Reshaping a nanobody against a bacterial RNA 2',3'-cyclic phosphodiesterase

The starting design is a 125-residue nanobody that meets its target, a bacterial RNA 2',3'-cyclic phosphodiesterase, with all three CDR loops. All structures and binding outcomes here are computed rather than measured.

Target sequence: MEELIRTFIAVEISKSVRDQISRLEQHLRKEGAKVGWVRPENLHLTLKFLGNVQSVRIEDVVGATQDAVQGIKPFALFFSGLGAFPSLKRPRVIWIGVEEGAVSLGRIQKELEEKLFQRGFAREEREFSPHLTIGRVKSQKGIGGLVSKLEKTQFESEKMRVEQIVVMRSDLKPTGAVYTPLGVCQLV

Starting design: QVQLQESGGGTVQPGGSLKLSCSAAPEIIKYVEEMGWFRQAPGQEREFVAGILWNSGITYYADSVKGRFTISRDNAMNAVYLQMNSVKAEDTAVYYCAADLIPSMSTLADDYDYWGQGTQVTVSS

Here is the predicted structure of the unmutated complex.
Amino acid sequence: MEELIRTFIAVEISKSVRDQISRLEQHLRKEGAKVGWVRPENLHLTLKFLGNVQSVRIEDVVGATQDAVQGIKPFALFFSGLGAFPSLKRPRVIWIGVEEGAVSLGRIQKELEEKLFQRGFAREEREFSPHLTIGRVKSQKGIGGLVSKLEKTQFESEKMRVEQIVVMRSDLKPTGAVYTPLGVCQLV
Amino acid sequence: QVQLQESGGGTVQPGGSLKLSCSAAPEIIKYVEEMGWFRQAPGQEREFVAGILWNSGITYYADSVKGRFTISRDNAMNAVYLQMNSVKAEDTAVYYCAADLIPSMSTLADDYDYWGQGTQVTVSS
């Protein structure tokens, strides 16, 4: 039987931006709300979640990703603004928005959808909305302090360069997710 | 404040069939990335039954129900269904609908953001 690999395609976050976000998470954590904050080493910007992929198909995913970035040069990425799904007033997923680089990310994501579809992978029907997830709210009890802090906090990252897109393996464990690169696709 | 609403629970004989439904409120559905069913028998922890990635329709199942239960979705009705066939006594539980705002194909209850109130399924001869 072929192994199924939980697979996604993402932009890795630079160390300096990870450090900035780690400090932001520490600041937000002081409000005492029950939140599963993303560990800095697990921060990433997801372009496409594929779910369970047969191991023999991973080279197709990497090949489609290489094709999707063809002709897209390295670009700057700048994160700004705190948000939440479904809203800041009743947050469940806390994220940081993208300012500079959103157009380039959208172009890559559109090409990923097309190249993967040509190889038999399902399309995402929703419009792509780039964001960097930093936490998942575990309880609405006592959330008021965090909500107030999210509304008042102004966050802007340093700029980083996007030079590669990574096909990632995800292993979900009780102690947290473990991500392993399956392929690296360079922008040139 | 009800974000997910289950229906279709009841009593069924061993070997029989039952279909559960869950509707999602319009205000959350545009953020939902996956939906699933969990169940809880008396004295036990809530356990994963089946899940579906909302946009792609890819499904996944607990080993204990694979081949007997089918999860499906209706995007127009903002609904998911659990078709339970060949039910067994151990399927007796409260069944909960759940929604996840992050696409991970998670089987962990802690990764689901919204929960229904639950619907009782009783397998009784």

Residues are numbered sequentially along each chain, without an antibody scheme. CDR3 supplies most of the interface, laying Leu101, Ile102, Pro103 and Met105 across target strands that carry Phe49, Phe85 and Val93. The binder's Asp100 and Asp113 form salt bridges with target Arg136. CDR1 reaches the target's Phe85, Pro86 and Arg126, while CDR2 meets its Phe49, Glu124 and Arg126.

Each variant makes one replacement in the working design, the best binder so far, and is compared with it.

Q: Does the Ile29→Glu variant bind the target more tightly than the starting design?

A: No, predicted binding is essentially unchanged, so isoleucine stays. Either residue hydrogen bonds to target Arg126 through the CDR1 backbone, which may explain why the side chain matters little. Binder Asn55 stops resting against Arg126, at no evident cost.

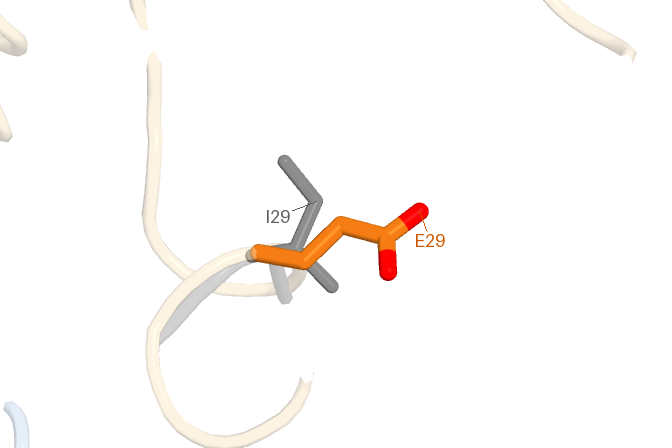
Ile29→Glu, with the old side chain gray and the new one orange; target residues, blue in other close-ups, are too distant to be drawn. Here and below, any dashes link polar atoms that lie close in one sampled model; some don't hold up in repeat predictions, and the text doesn't count them.

Q: How would Ile102→Trp change the binder's engagement with the target?

A: It greatly weakens predicted engagement. This CDR3 isoleucine nestles against target Val93 and Arg136, whereas the variant cannot be placed reliably. The space is probably too tight for an indole ring.

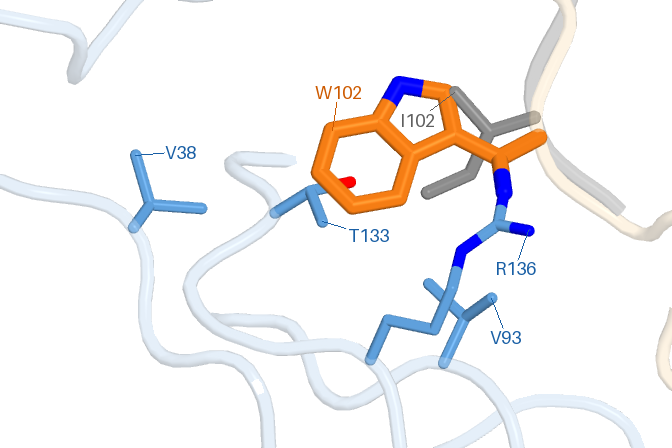
Ile102→Trp among target Val38, Val93, Thr133 and Arg136.

Q: Consider Asn55→Lys. Does it raise, lower or preserve binding?

A: It lowers predicted binding. The CDR2 asparagine hydrogen bonds to target Glu124 and lies against both it and Arg126. Lysine keeps only the Arg126 contact, perhaps an uncomfortable pairing of positive charges. Binder Glu33 is no longer near the like-charged Glu124, but any relief is insufficient.

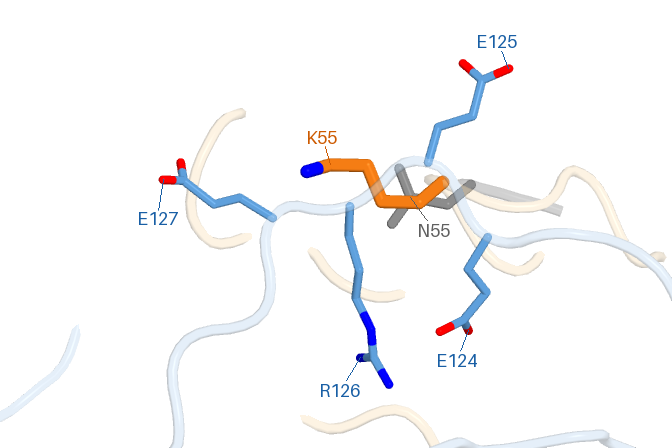
Asn55→Lys beside target Glu124, Glu125, Arg126 and Glu127.

Q: Does the Ser56→Leu variant bind more tightly than the working design?

A: Yes, it is predicted to, and Leu56 is carried forward. Serine only grazes target Ala122, while leucine reaches from CDR2 to settle against Ala122 and Glu124. The added nonpolar contact seems to outweigh losing binder Ile29's backbone hydrogen bond to Arg126.

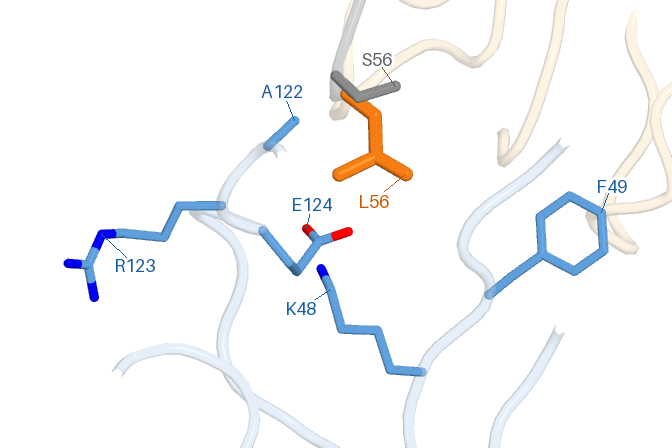
Ser56→Leu near target Phe49, Ala122 and Glu124.

Q: How would Leu56→Trp change engagement?

A: It sharply weakens modelled engagement, so leucine stays. Tryptophan keeps target Ala122 and Glu124 and adds Phe49, and binder Asn75 gains a hydrogen bond to target Glu125. These gains do not explain the decline, though the large ring may strain the fit.

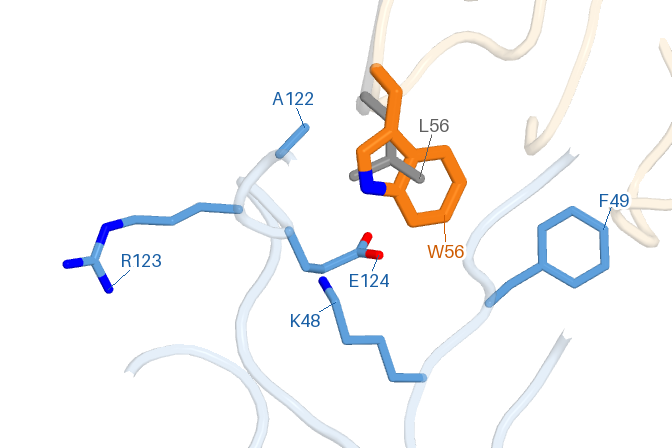
Leu56→Trp near target Phe49, Ala122 and Glu124.

Q: Consider Asn55→Tyr. Does binding rise, fall or hold?

A: Predicted binding falls steeply. Asparagine sits against target Glu124 and Arg126, but with tyrosine no dependable arrangement emerges. An aromatic ring may be too bulky beside this charged loop.

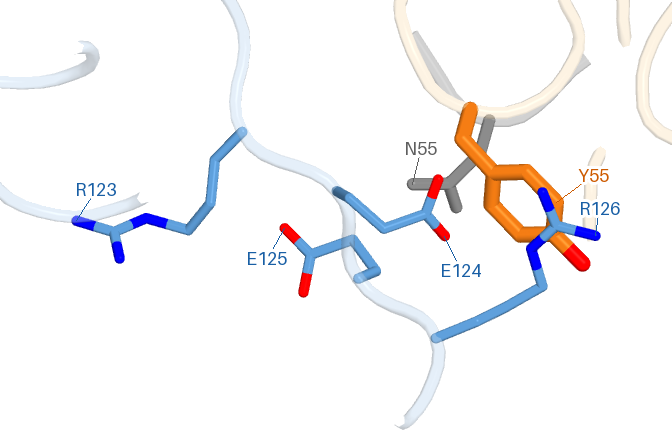
Asn55→Tyr laid onto the earlier design's pose, beside target Arg123 through Arg126.

Q: Does the Val32→Trp variant hold the target more tightly?

A: No, computed binding is weaker. Both residues merely brush target Arg126 from CDR1, so the extra bulk buys nothing. The contacts leave the loss unexplained.

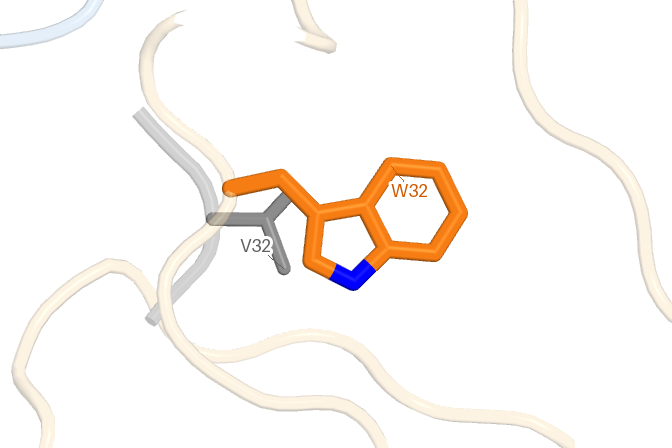
Val32→Trp, with no target residue close enough to be drawn.

Q: What would Asn55→Trp do to engagement?

A: It greatly weakens predicted engagement. Asparagine's contacts with target Glu124 and Arg126 give way to an uncertain placement. Together with lysine and tyrosine, this suggests that the site prefers a compact side chain.

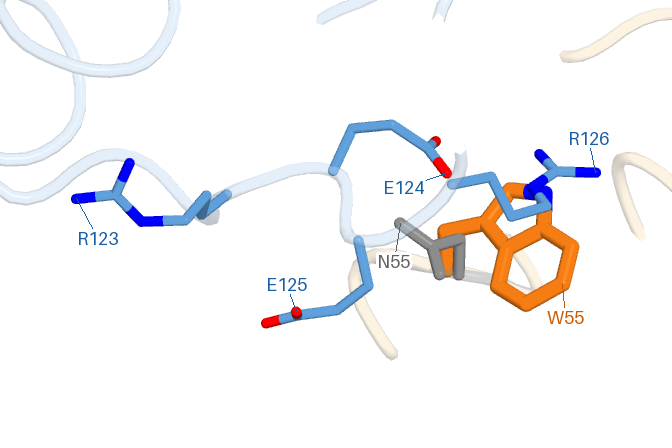
Asn55→Trp laid onto the earlier design's pose, beside target Arg123 through Arg126.

Q: Consider Leu108→Tyr. Does it raise, lower or preserve binding?

A: It raises predicted binding, and Tyr108 joins Leu56 in the working design. The CDR3 leucine has no consistent target partner, while tyrosine lies against target Leu172 and Lys173. Its broad ring plausibly suits both the leucine and the hydrocarbon stretch of the lysine, widening the interface.

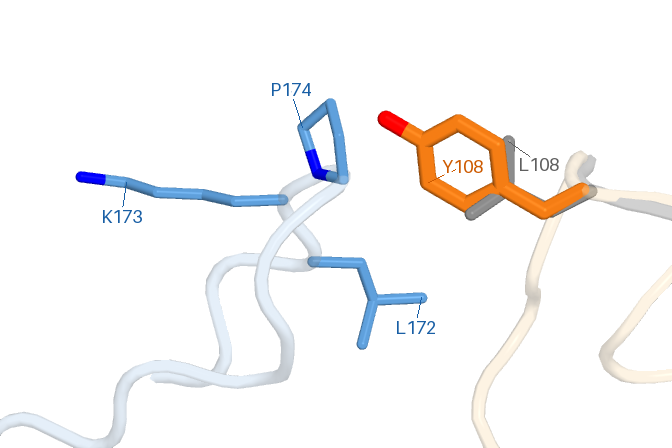
Leu108→Tyr beside target Leu172, Lys173 and Pro174.

Q: With Tyr108 in place, does the Asn55→Tyr variant bind more tightly?

A: No, predicted binding is again far weaker. Asparagine here touches target Glu124 and Arg126 and hydrogen bonds to the latter, while the variant's position remains unresolved. The improvement in CDR3 apparently cannot offset a ring at this spot.

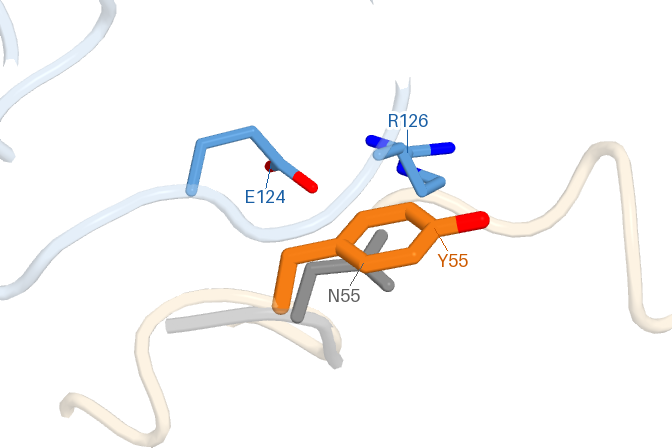
Asn55→Tyr laid onto the earlier design's pose, beside target Glu124 and Arg126.

Q: How would Ser106→Ile change engagement?

A: It severely weakens modelled engagement. Serine hardly reaches target Leu172, yet the isoleucine variant finds no trustworthy fit. So faint a contact cannot explain this; a branched side chain might disturb the shape of CDR3.

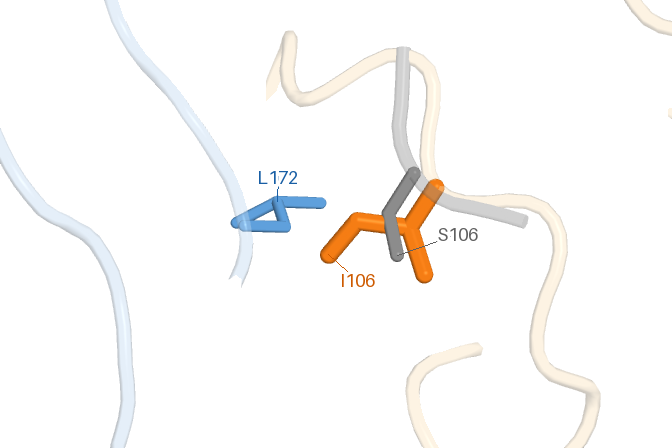
Ser106→Ile next to target Leu172.

Q: Consider Tyr31→Glu. Does binding rise, fall or hold?

A: Predicted binding falls. The CDR1 tyrosine covers target Phe85 and Pro86, whereas glutamate retains only Phe85. A charged carboxylate is probably a poor substitute for an aromatic face against these nonpolar rings.

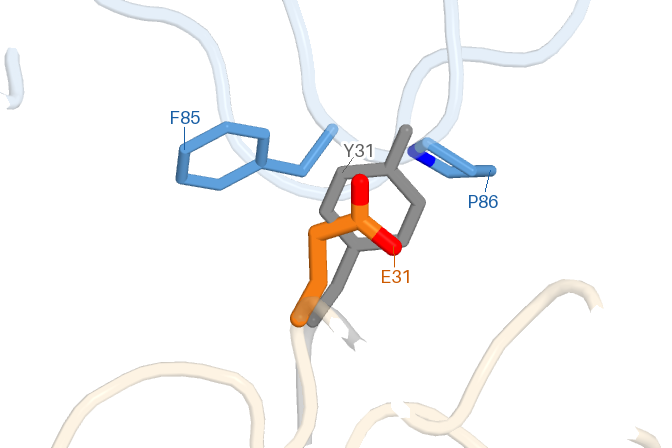
Tyr31→Glu beside target Phe85 and Pro86.

Q: Does the Ser104→Ile variant bind more tightly than the working design?

A: No, computed binding is weaker. This CDR3 position keeps its backbone hydrogen bond to target Arg6 and adds contact with Leu172. Binder Ile58 also meets target Ala122, and binder Met105 gains a backbone hydrogen bond to Arg6. None of these additions accounts for the drop.

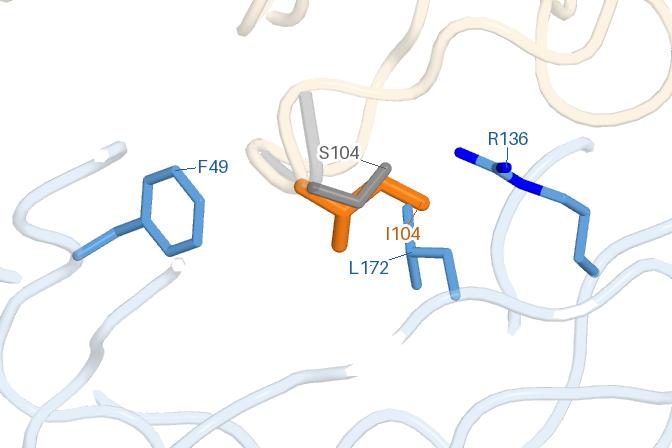
Ser104→Ile among target Phe49, Arg136 and Leu172.

Q: How would Pro103→Leu change engagement?

A: It strengthens predicted engagement, so Leu103 is carried forward with Leu56 and Tyr108. Both proline and leucine rest on target Phe49, and binder Asp111 loses a salt bridge to target Arg136, so the contacts alone do not explain the gain. Leucine may cover the ring more fully or let CDR3 relax.

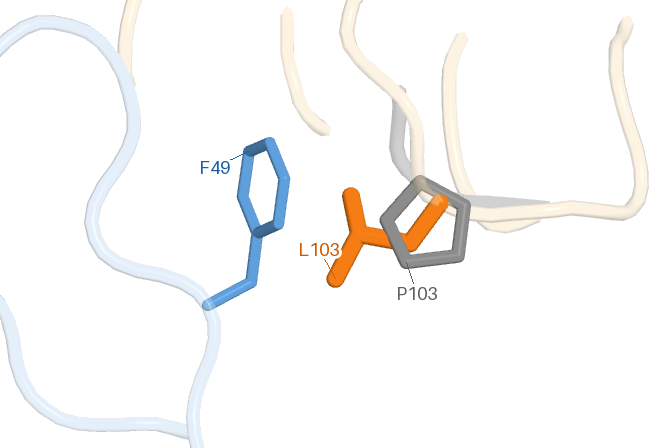
Pro103→Leu next to target Phe49.

Q: Consider Glu33→Tyr. Does it raise, lower or preserve binding?

A: It lowers predicted binding by a wide margin. The CDR1 glutamate forms a salt bridge with target Arg126, while tyrosine only skims Arg126 and His131. That charge pairing appears to matter more than what the binder gains elsewhere: hydrogen bonds from Val32's backbone to Arg126 and from Asn55 to Glu124, and Asp113 packing against Arg136.

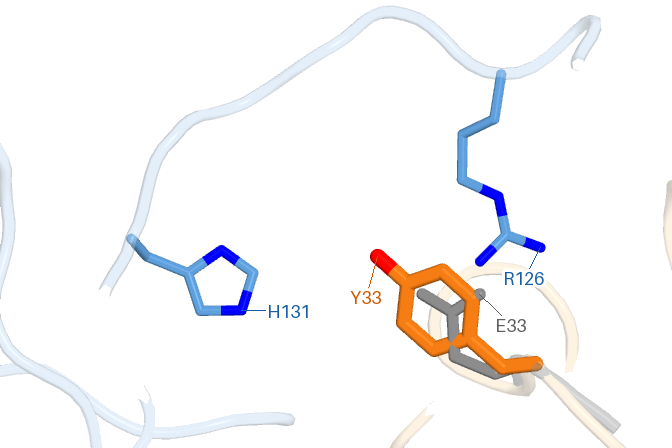
Glu33→Tyr beside target Arg126 and His131.

Q: Does the Ser104→Asp variant hold the target more tightly?

A: No, predicted binding is about the same, and serine stays. Aspartate keeps the backbone hydrogen bond to target Arg6, touches Leu172 and forms a salt bridge with Arg136. Binder Asp111 also packs and pairs with that arginine. The cost of burying more charge may cancel these gains, though polar residues seem to suit this position better than isoleucine.

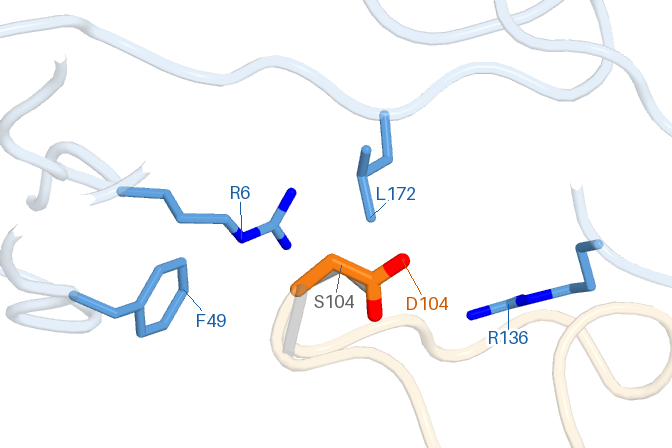
Ser104→Asp among target Arg6, Phe49, Arg136 and Leu172.

Q: What would Leu103→Ala do to engagement?

A: It weakens modelled engagement. Alanine still touches target Phe49, but its methyl group presumably covers less of the ring. This suggests that leucine's advantage involves its nonpolar bulk, beyond simply removing proline.

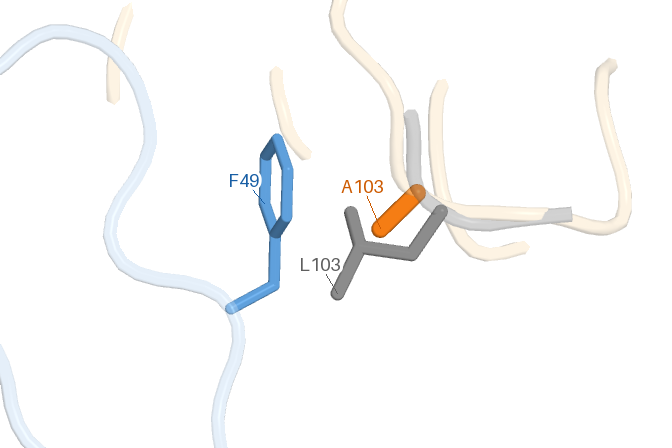
Leu103→Ala next to target Phe49.

Q: Consider Asp111→Ile. Does binding rise, fall or hold?

A: Predicted binding falls sharply. The backbone hydrogen bond from this CDR3 position to target Arg136 survives, but the salt bridge to Lys138 disappears. A nonpolar side chain is likely a poor match for this positively charged patch.

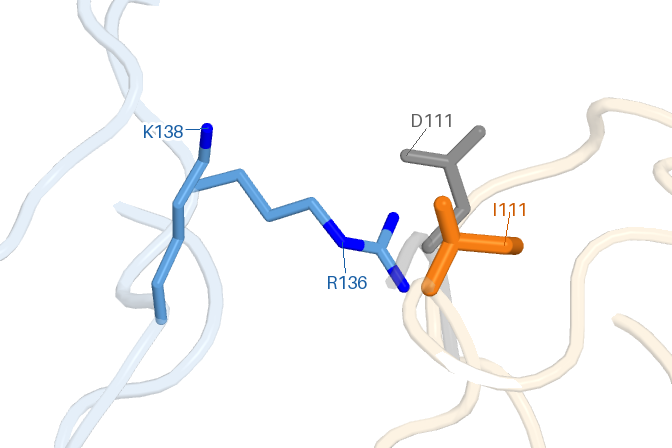
Asp111→Ile beside target Arg136 and Lys138.

The best design overall combines Ser56→Leu, Pro103→Leu and Leu108→Tyr. It is predicted to bind far better than the start, and its interface is modelled with confidence.

Final design: QVQLQESGGGTVQPGGSLKLSCSAAPEIIKYVEEMGWFRQAPGQEREFVAGILWNLGITYYADSVKGRFTISRDNAMNAVYLQMNSVKAEDTAVYYCAADLILSMSTYADDYDYWGQGTQVTVSS

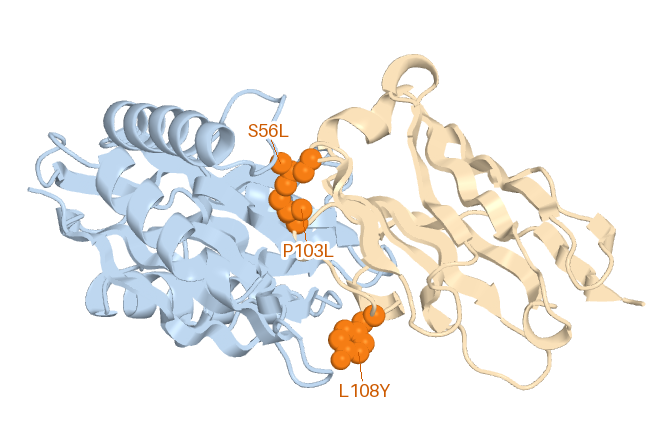
The final complex, with the target pale blue, the binder pale orange and the side chains of Leu56, Leu103 and Tyr108 as orange spheres.

The predictions favor a binder that answers this target's positive charges with acidic side chains: Glu33 for target Arg126, Asp100 and Asp113 for Arg136, and Asp111 for Lys138. Against the strands, they favor medium-sized nonpolar residues, with binder Ile102 on Val93 and Leu103 on Phe49. The binder's Leu53, Leu101 and Met105 add packing, although, like Asp100 and Asp113, they go untested. Against the target's loops, the preferred partners are Leu56 by Ala122 and Glu124, aromatic Tyr31 by Phe85 and Pro86, and aromatic Tyr108 along Leu172 to Pro174.

The predictions also favor keeping compact polar residues at binder positions 55, 104 and 106. They argue against tryptophan at 32, 55, 56 or 102, against trimming Leu103 or putting glutamate at 31, and against giving up the acids at 33 and 111. Extra contacts alone are no assurance of better predicted binding; the size and charge of each side chain need to suit the surface it faces.